Scientist: The target is a 3-oxoacyl-ACP reductase from Alphaproteobacteria, possibly just one domain of it: MIGLTRTLAREFGPDRIRVNAIAPGWVLTERQKKLWVTPESLAAHLSRQCLPDPIEPADMAGAVLFLASAASRMMTSQTLILDGGYISS

The starting design is a 69-residue minibinder: GEILILVEVDDPKEREKGGFDLTLILIKLPPPPPPPIDREDAEEIAEELIKEVKKLNPDVRVRFYLLDQ

This is the structural model for those sequences.
């Protein structure tokens, strides 16, 4: 992923096309809630996040808009981590 | 095994102000644990994300593509 983001940013930069990445933590879907998630597995994951709420797809929307905005005009080839402060050990 | 969502997004007012043409965003979905992320999960994430982006800014043009790595 880091290599792909950087490669695309390099290739498309001359056309003034910026390329960045968002690396979320665990994003809960309705499908995962039905198939895989138990209260115990959710609690275990949240105990490793700084923020107490599970991440949902909508939580990335602000970052998308920021990366599309003039406020980030000089950002390309970068990765924004949106993981609620997840700490792996 | 990594699943990527490629988001193509254009906010015309911000694009003009910033002096760039288009913004591409790669969303790198995490590997297990927790449960395996499959293509249907990635599609659900992308659809819900894009819905919220359009709700927050109706003038933005946004669409996605799923990439296999």
């Amino acid at each position: 992923m880091i290599g792909l983001t950087r490669t695309l940013a390099r290739e498309f930069g001359p056309d003034r096309i910026r390329v960045n990445a968002i690396a979320p933590g665990w994003v809960l879907t309705e499908r995962q809630k039905k198939l895989w998630v138990t209260p115990e597995s959710l609690a275990a994951h949240l105990s490793r996040q700084c923020l107490p709420d599970p991440i949902e797809p909508a939580d990335m929307a602000g970052a998308v808009l920021f990366l599309a905005s003039a406020a980030s005009r000089m950002m390309t080839s970068q990765t924004l981590i949106l993981d609620g402060g997840y700490i792996s050990s | 095994g990594e699943i990527l969502i490629l988001v193509e997004v254009d906010d015309p007012k911000e694009r003009e102000k910033g002096g760039f043409d288009l913004t591409l965003i790669l969303i790198k979905l995490p590997p297990p644990p927790p449960p395996p992320i499959d293509r249907e999960d990635a599609e659900e994430i992308a659809e819900e994300l894009i819905k919220e982006v359009k709700k927050l800014n109706p003038d933005v043009r946004v669409r996605f593509y799923l990439l296999d790595q």

How does it sit?

Colleague: Nothing here is measured in a lab: the structures are computed, and every effect is judged from the predicted interface. The binder's second strand pairs with the target's strand around N20 and I22. The binder loop before it lies by target R16, R18 and R73, and a proline-rich loop passes target W26. The binder's second helix brings acidic residues to target R31 and hydrophobic ones to target M60, A61, V64 and L65.

Scientist: That design is the reference until something beats it. Binder E44 rests against target T29 and E30 and hydrogen-bonds to the backbone of E30 and R31. Would ordering E44Y give me a better binder?

Colleague: No, an equivalent one is predicted. Tyrosine keeps only the contact with target T29, so those hydrogen bonds seem dispensable.

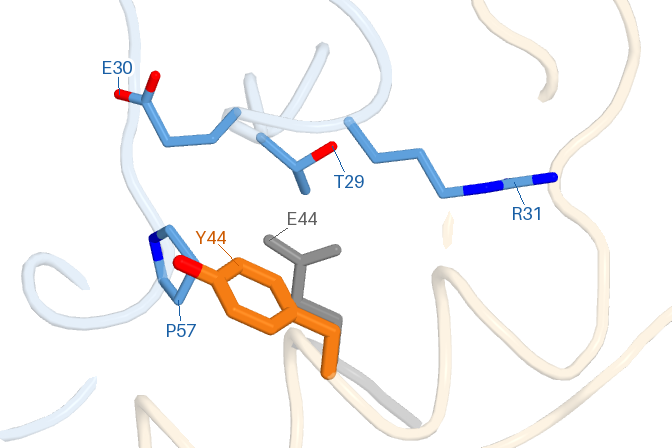
E44Y near target T29, E30, R31 and P57, with the old side chain gray, the new one orange and target residues blue. Throughout, dashed lines are the polar contacts of just the one model drawn; the text follows the consensus of the predictions, so the two can differ.

Scientist: Binder T23, in the second strand, hydrogen-bonds to target R18 and touches A68. Is T23S a weaker or stronger partner?

Colleague: Weaker, the prediction suggests. Serine still touches target A68, but bonds to the backbone of L67 instead of to R18. Threonine's methyl may help orient the hydroxyl, and its branched shape suits a strand.

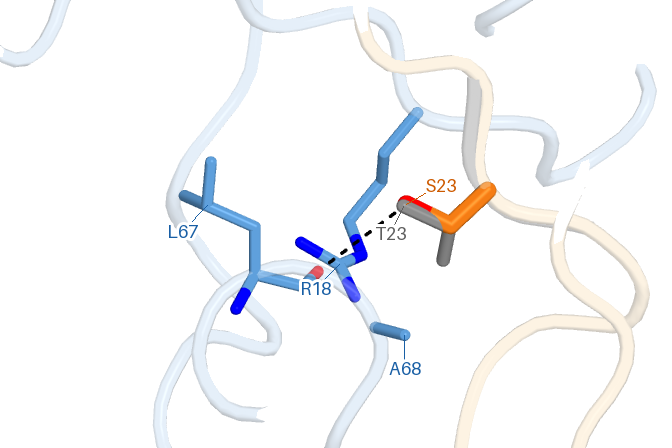
T23S with target R18, L67 and A68.

Scientist: Binder E40, in the second helix, forms a salt bridge with target R31. How is binding affected by E40A?

Colleague: It isn't, really, as modelled. Alanine still touches that arginine. Binder D38 and D41 also pair with it, which may make this bridge redundant.

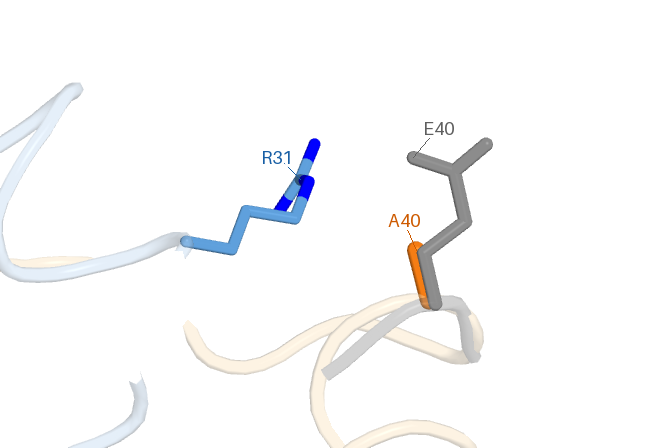
E40A beside target R31.

Scientist: Binder L22, just before the second strand, lies against target I17 and makes a backbone bond with R18. Would L22Y improve the binder?

Colleague: Yes, a better binder is predicted, and it becomes the reference. Tyrosine stays on target I17, though the backbone bond drops out. Binder D21 now reaches target I17, binder L24 reaches target F12, and binder I27 reaches target I22. The larger ring may settle this whole stretch against the hydrophobic surface.

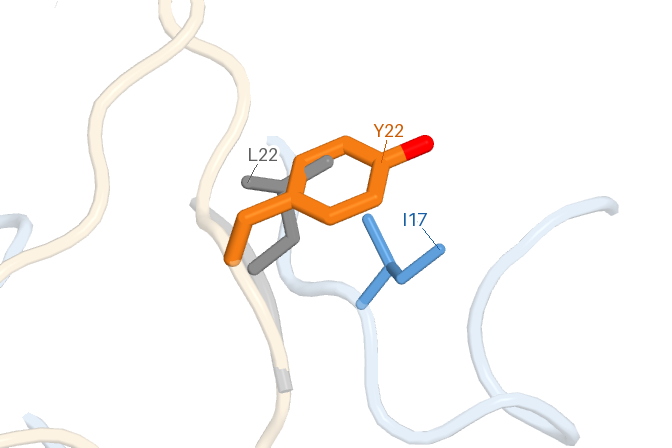
L22Y beside target I17.

Scientist: With Y22 in place, consider binder E52, which meets target A58 and A61 from the second helix. Is E52S weaker or stronger?

Colleague: Apparently neither, by the prediction. Serine keeps target A58, while binder L56 picks up target A61. Alanines offer no charge to pair with, so the glutamate probably contributes little.

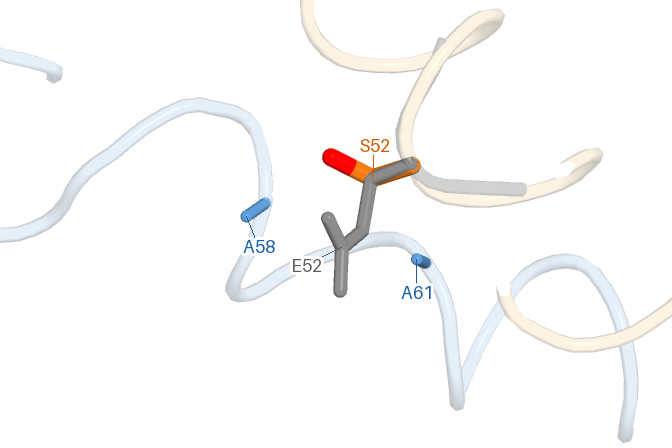
E52S with target A58 and A61.

Scientist: Binder G18, in the first helix, only grazes target A70 and R73. What does G18T do to binding?

Colleague: It is predicted to weaken it. Threonine contacts both and makes a backbone bond to target R73, but binder F20 loses target A68 and S69. Threonine's branching may fit poorly in this helix.

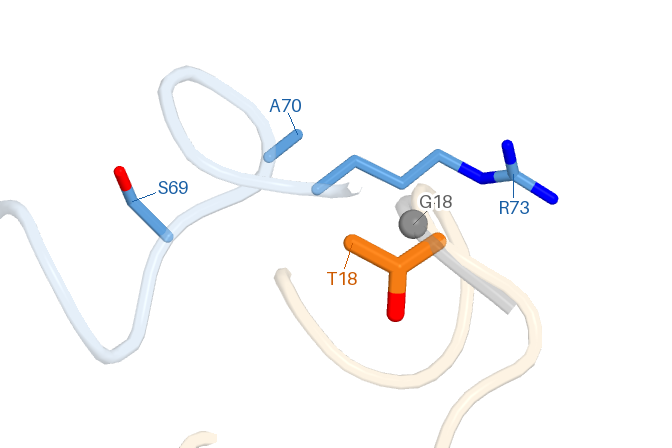
G18T with target S69, A70 and R73.

Scientist: Binder L26 sits against target L4, T5 and A21, its backbone paired with N20 and I22. Would ordering L26I get me a better binder?

Colleague: No, a far worse one is expected. Isoleucine keeps the same partners, although some distant contacts slip, so the contacts hardly explain the size of the drop. I infer that the site is sensitive to side-chain shape.

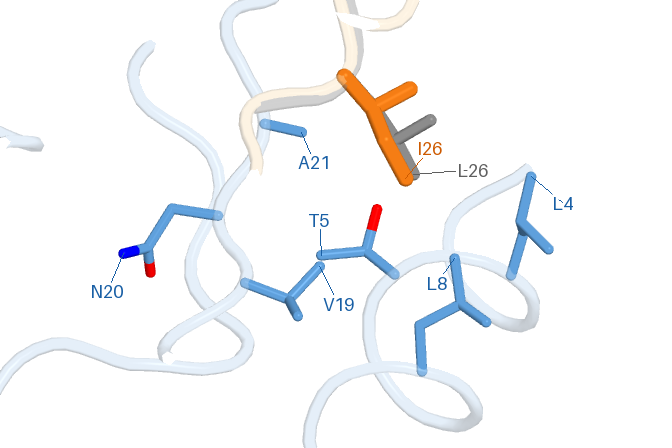
L26I among target L4, T5, L8, V19, N20 and A21.

Scientist: Binder K28 touches target M1 and A21, hydrogen-bonds to T5 and pairs its backbone with I22. Is K28R the weaker or stronger partner?

Colleague: Weaker, in the model. Arginine retains target M1 and the backbone pairing but loses T5 and A21. The charge is unchanged, so its broader tip is the likely difficulty.

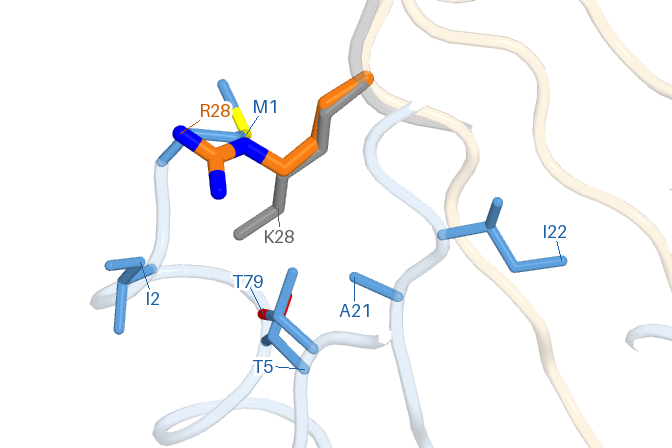
K28R with target M1, I2, T5, A21, I22 and T79.

Scientist: Back to binder G18 and its faint contact with target A70 and R73. How does G18L affect binding?

Colleague: Hardly at all, by the prediction. Leucine reaches target R18, S69, A70 and R73, while binder F20 gives up the same contacts as with threonine. Leucine's wider reach and greater ease in a helix may offset that loss.

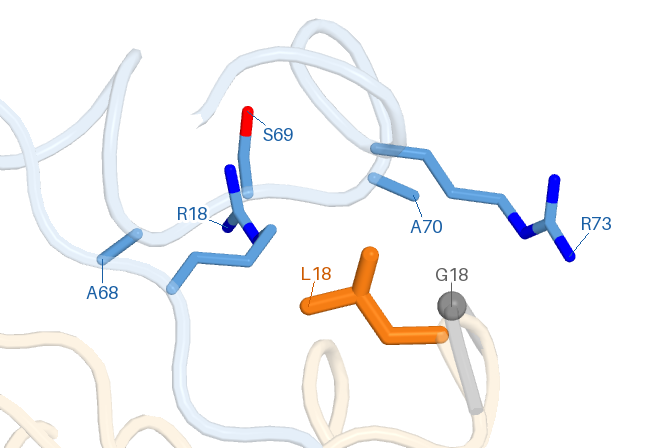
G18L with target R18, A68, S69, A70 and R73.

Scientist: Binder F20, in the loop, nestles among target R16, R18, A68, S69, A70 and R73. Would F20E be a better binder?

Colleague: No, it is predicted to be worse. Glutamate finds no lasting contact despite the arginines, and binder D21 loses its backbone bond to target R16. The site seems to want a broad ring more than an opposite charge.

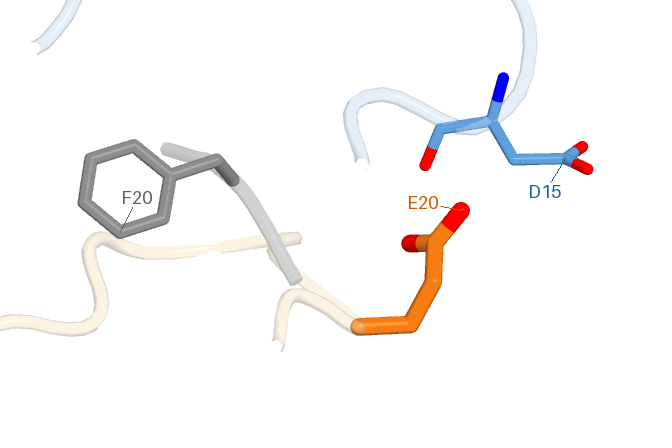
F20E near target D15, with the old binder laid onto the new pose.

Scientist: Binder L24 covers target F12, I17 and V19, with backbone bonds to R18 and N20. Is L24A weaker or stronger?

Colleague: Weaker, as computed. The backbone bonds survive, but the side-chain packing disappears. Alanine is presumably too short to cover this hydrophobic patch.

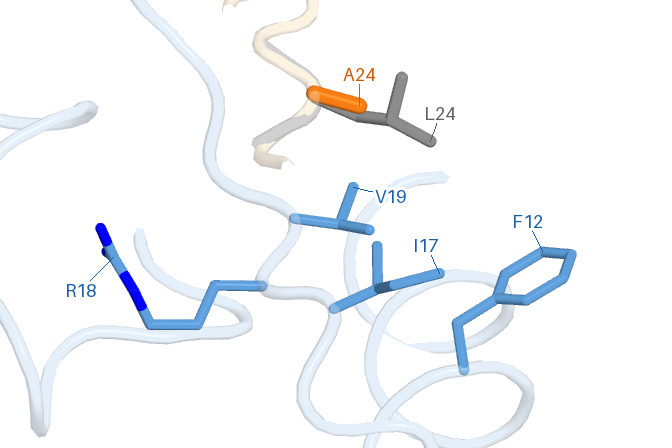
L24A with target F12, I17, R18 and V19.

Scientist: Return to binder E40 and its salt bridge with target R31. How is binding affected by E40L?

Colleague: Negatively, the model suggests. Leucine touches that arginine without a bridge, and binder I27 loses target I22. Alanine does without the bridge too, so the cost more likely comes from hydrophobic bulk in a charged neighborhood.

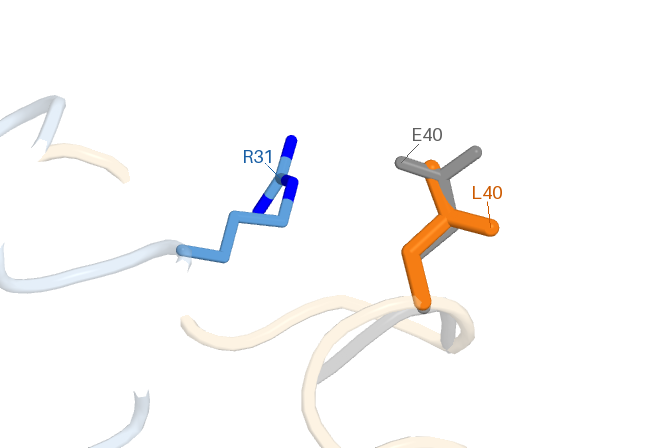
E40L beside target R31.

Scientist: Binder I25, within the pairing strand, contacts target I22, V64 and L67. Would ordering I25P give me a better binder?

Colleague: No, the prediction is far worse, and the binder can no longer be placed with confidence. Proline lacks a backbone NH and restricts the chain, so it probably disrupts the strand.

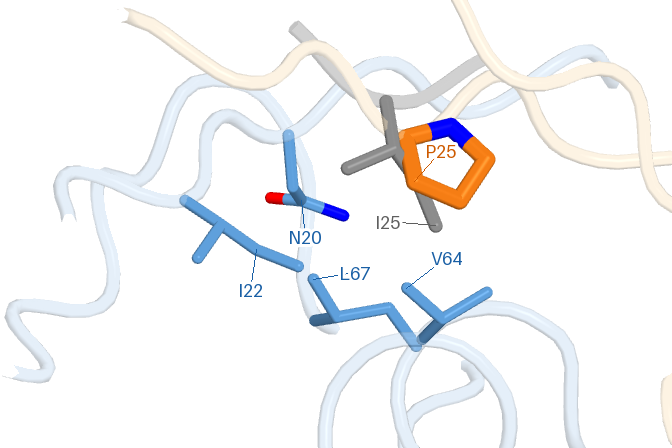
I25P with target N20, I22, V64 and L67.

Scientist: Binder F20 again lies between the target's arginines and its A68 to A70 stretch. Is F20D weaker or stronger?

Colleague: Weaker, it appears from the model. Like glutamate, aspartate holds no stable contact, and binder D21's backbone bond to target R16 goes. A short acid apparently cannot replace the ring's surface either.

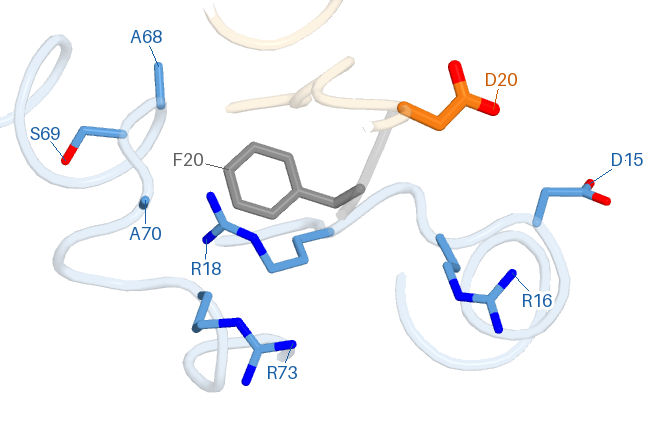
F20D with target D15, R16, R18, A68, S69, A70 and R73.

Scientist: What about L26W, where the binder's leucine meets target L4, T5 and A21? How does binding respond?

Colleague: It is predicted to fall sharply. Tryptophan keeps the backbone pairing and adds target M1 and L8, but loses T5. Binder K28 also loses its bond to target T5, and binder L24 leaves target F12. The bulk probably displaces its neighbors, again suggesting a site particular about shape.

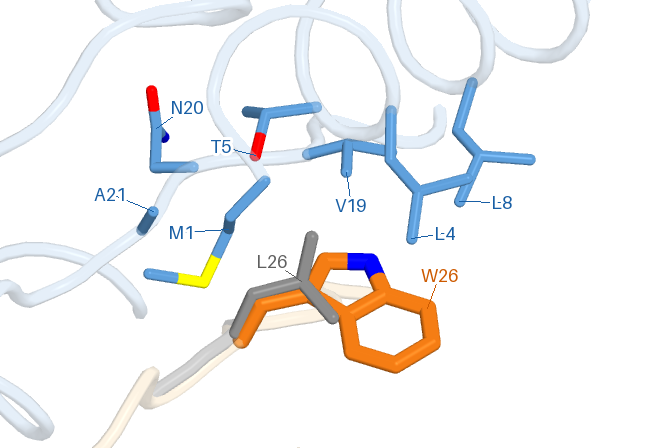
L26W among target M1, L4, T5, L8, V19, N20 and A21.

Scientist: Would F20K give a better binder than the phenylalanine that spans target R16, R18, R73 and A68 to A70?

Colleague: No, a worse one is predicted. Lysine leaves that site and touches only target I17. With both charges faring poorly, the missing ring is the likely common cause, though the arginines may also repel lysine.

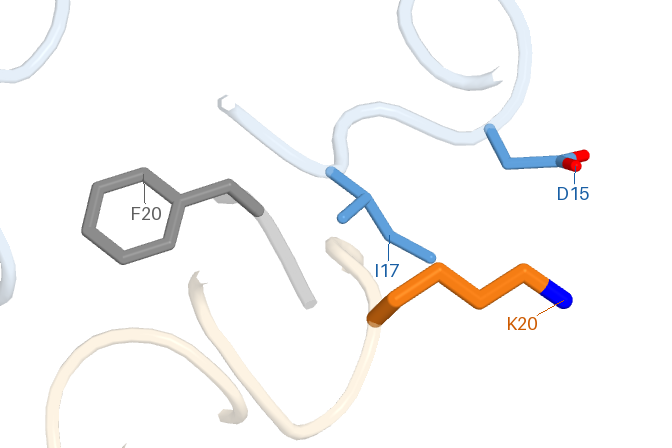
F20K with target D15 and I17, the old binder laid onto the new pose.

Scientist: Binder P32, in the proline-rich loop, has no consistent contact with the target. Is P32A weaker or stronger?

Colleague: Stronger, the prediction indicates, so it joins Y22 in the reference. Alanine only brushes target W26 and Q32, and binder I27 loses target I22, so contacts don't explain the gain. Perhaps a less rigid loop settles more easily.

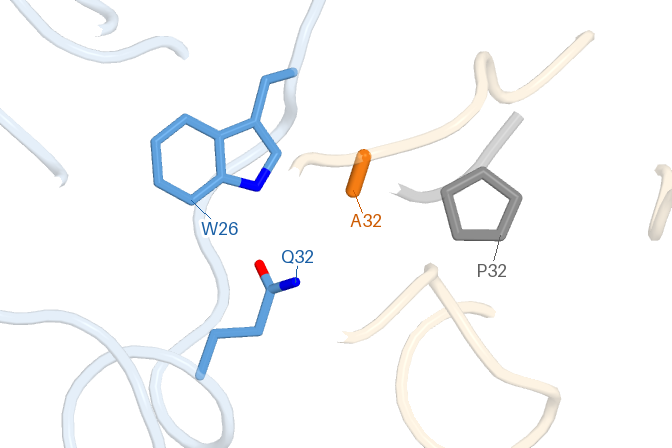
P32A near target W26 and Q32.

Scientist: In this reference, binder F20 still lies among target R16, R18, R73 and A68 to A70. How is binding affected by F20Y?

Colleague: It isn't, really, in the prediction, so phenylalanine stays. Tyrosine keeps the arginines, though not target A68 to A70. That fits the idea that an aromatic face against the arginines is what matters.

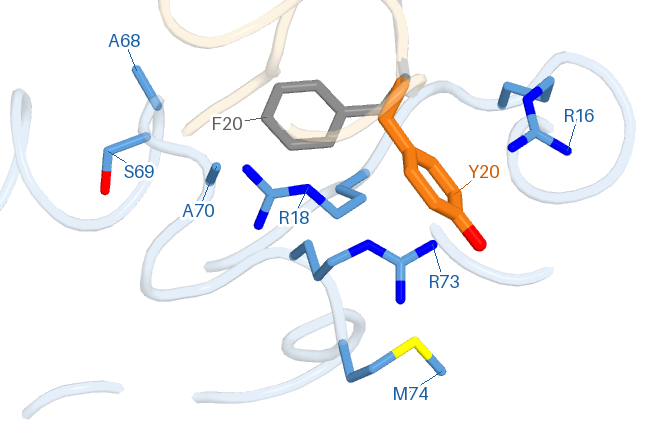
F20Y with target R16, R18, A68, S69, A70, R73 and M74.

Scientist: Binder E48, in the second helix, leans on target P57. Would ordering E48N give me a better binder?

Colleague: No, a worse one is expected. Asparagine still touches target P57, while distant contacts slip, including binder G18's bond to target R73. The local contact offers no explanation, but asparagine's lower helix preference might.

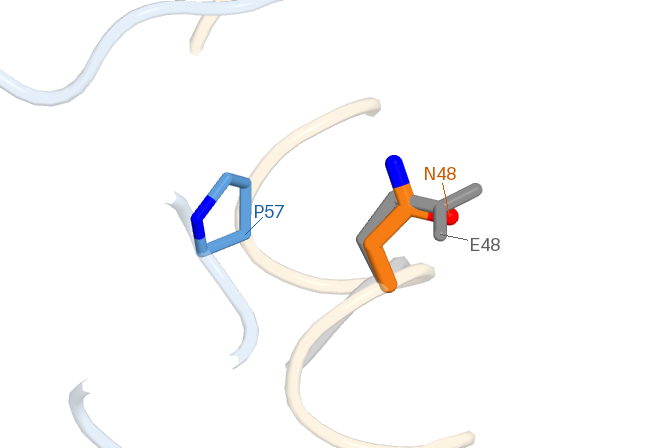
E48N beside target P57.

Scientist: Which design comes out best overall?

Colleague: The one carrying L22Y and P32A, with a confidently modelled interface and far better predicted binding than the start: GEILILVEVDDPKEREKGGFDYTLILIKLPPAPPPPIDREDAEEIAEELIKEVKKLNPDVRVRFYLLDQ

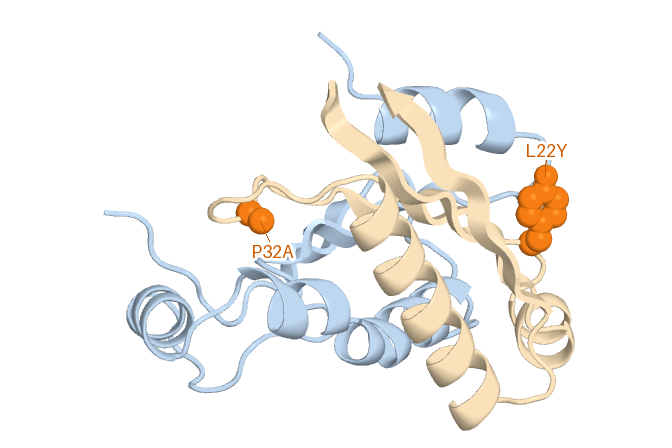
The final complex, with the target pale blue, the binder pale orange and the side chains that differ from the start as orange spheres.

Scientist: So what does this target want from a binder?

Colleague: The predictions favor an intact strand paired with target R18, N20 and I22. On the binder, that strand does best with threonine at 23, hydrophobic leucine at 24 and isoleucine at 25, and lysine at 28 reaching target T5. Leucine at 26 looks especially hard to replace. In the loops, they favor an aromatic ring at binder 20 against the target's arginines, tyrosine at 22 on target I17, and alanine over proline at 32.

The binder's second helix covers the target's hydrophobic face with I45, L49 and V53, though no trial probes them. Binder E40, E44 and E52 each tolerate a replacement, as does G18, without predicted gain. The predictions argue against proline at binder 25, reshaping 26, shrinking 23 or 24, charge at 20, threonine at 18, arginine at 28, leucine at 40 and asparagine at 48.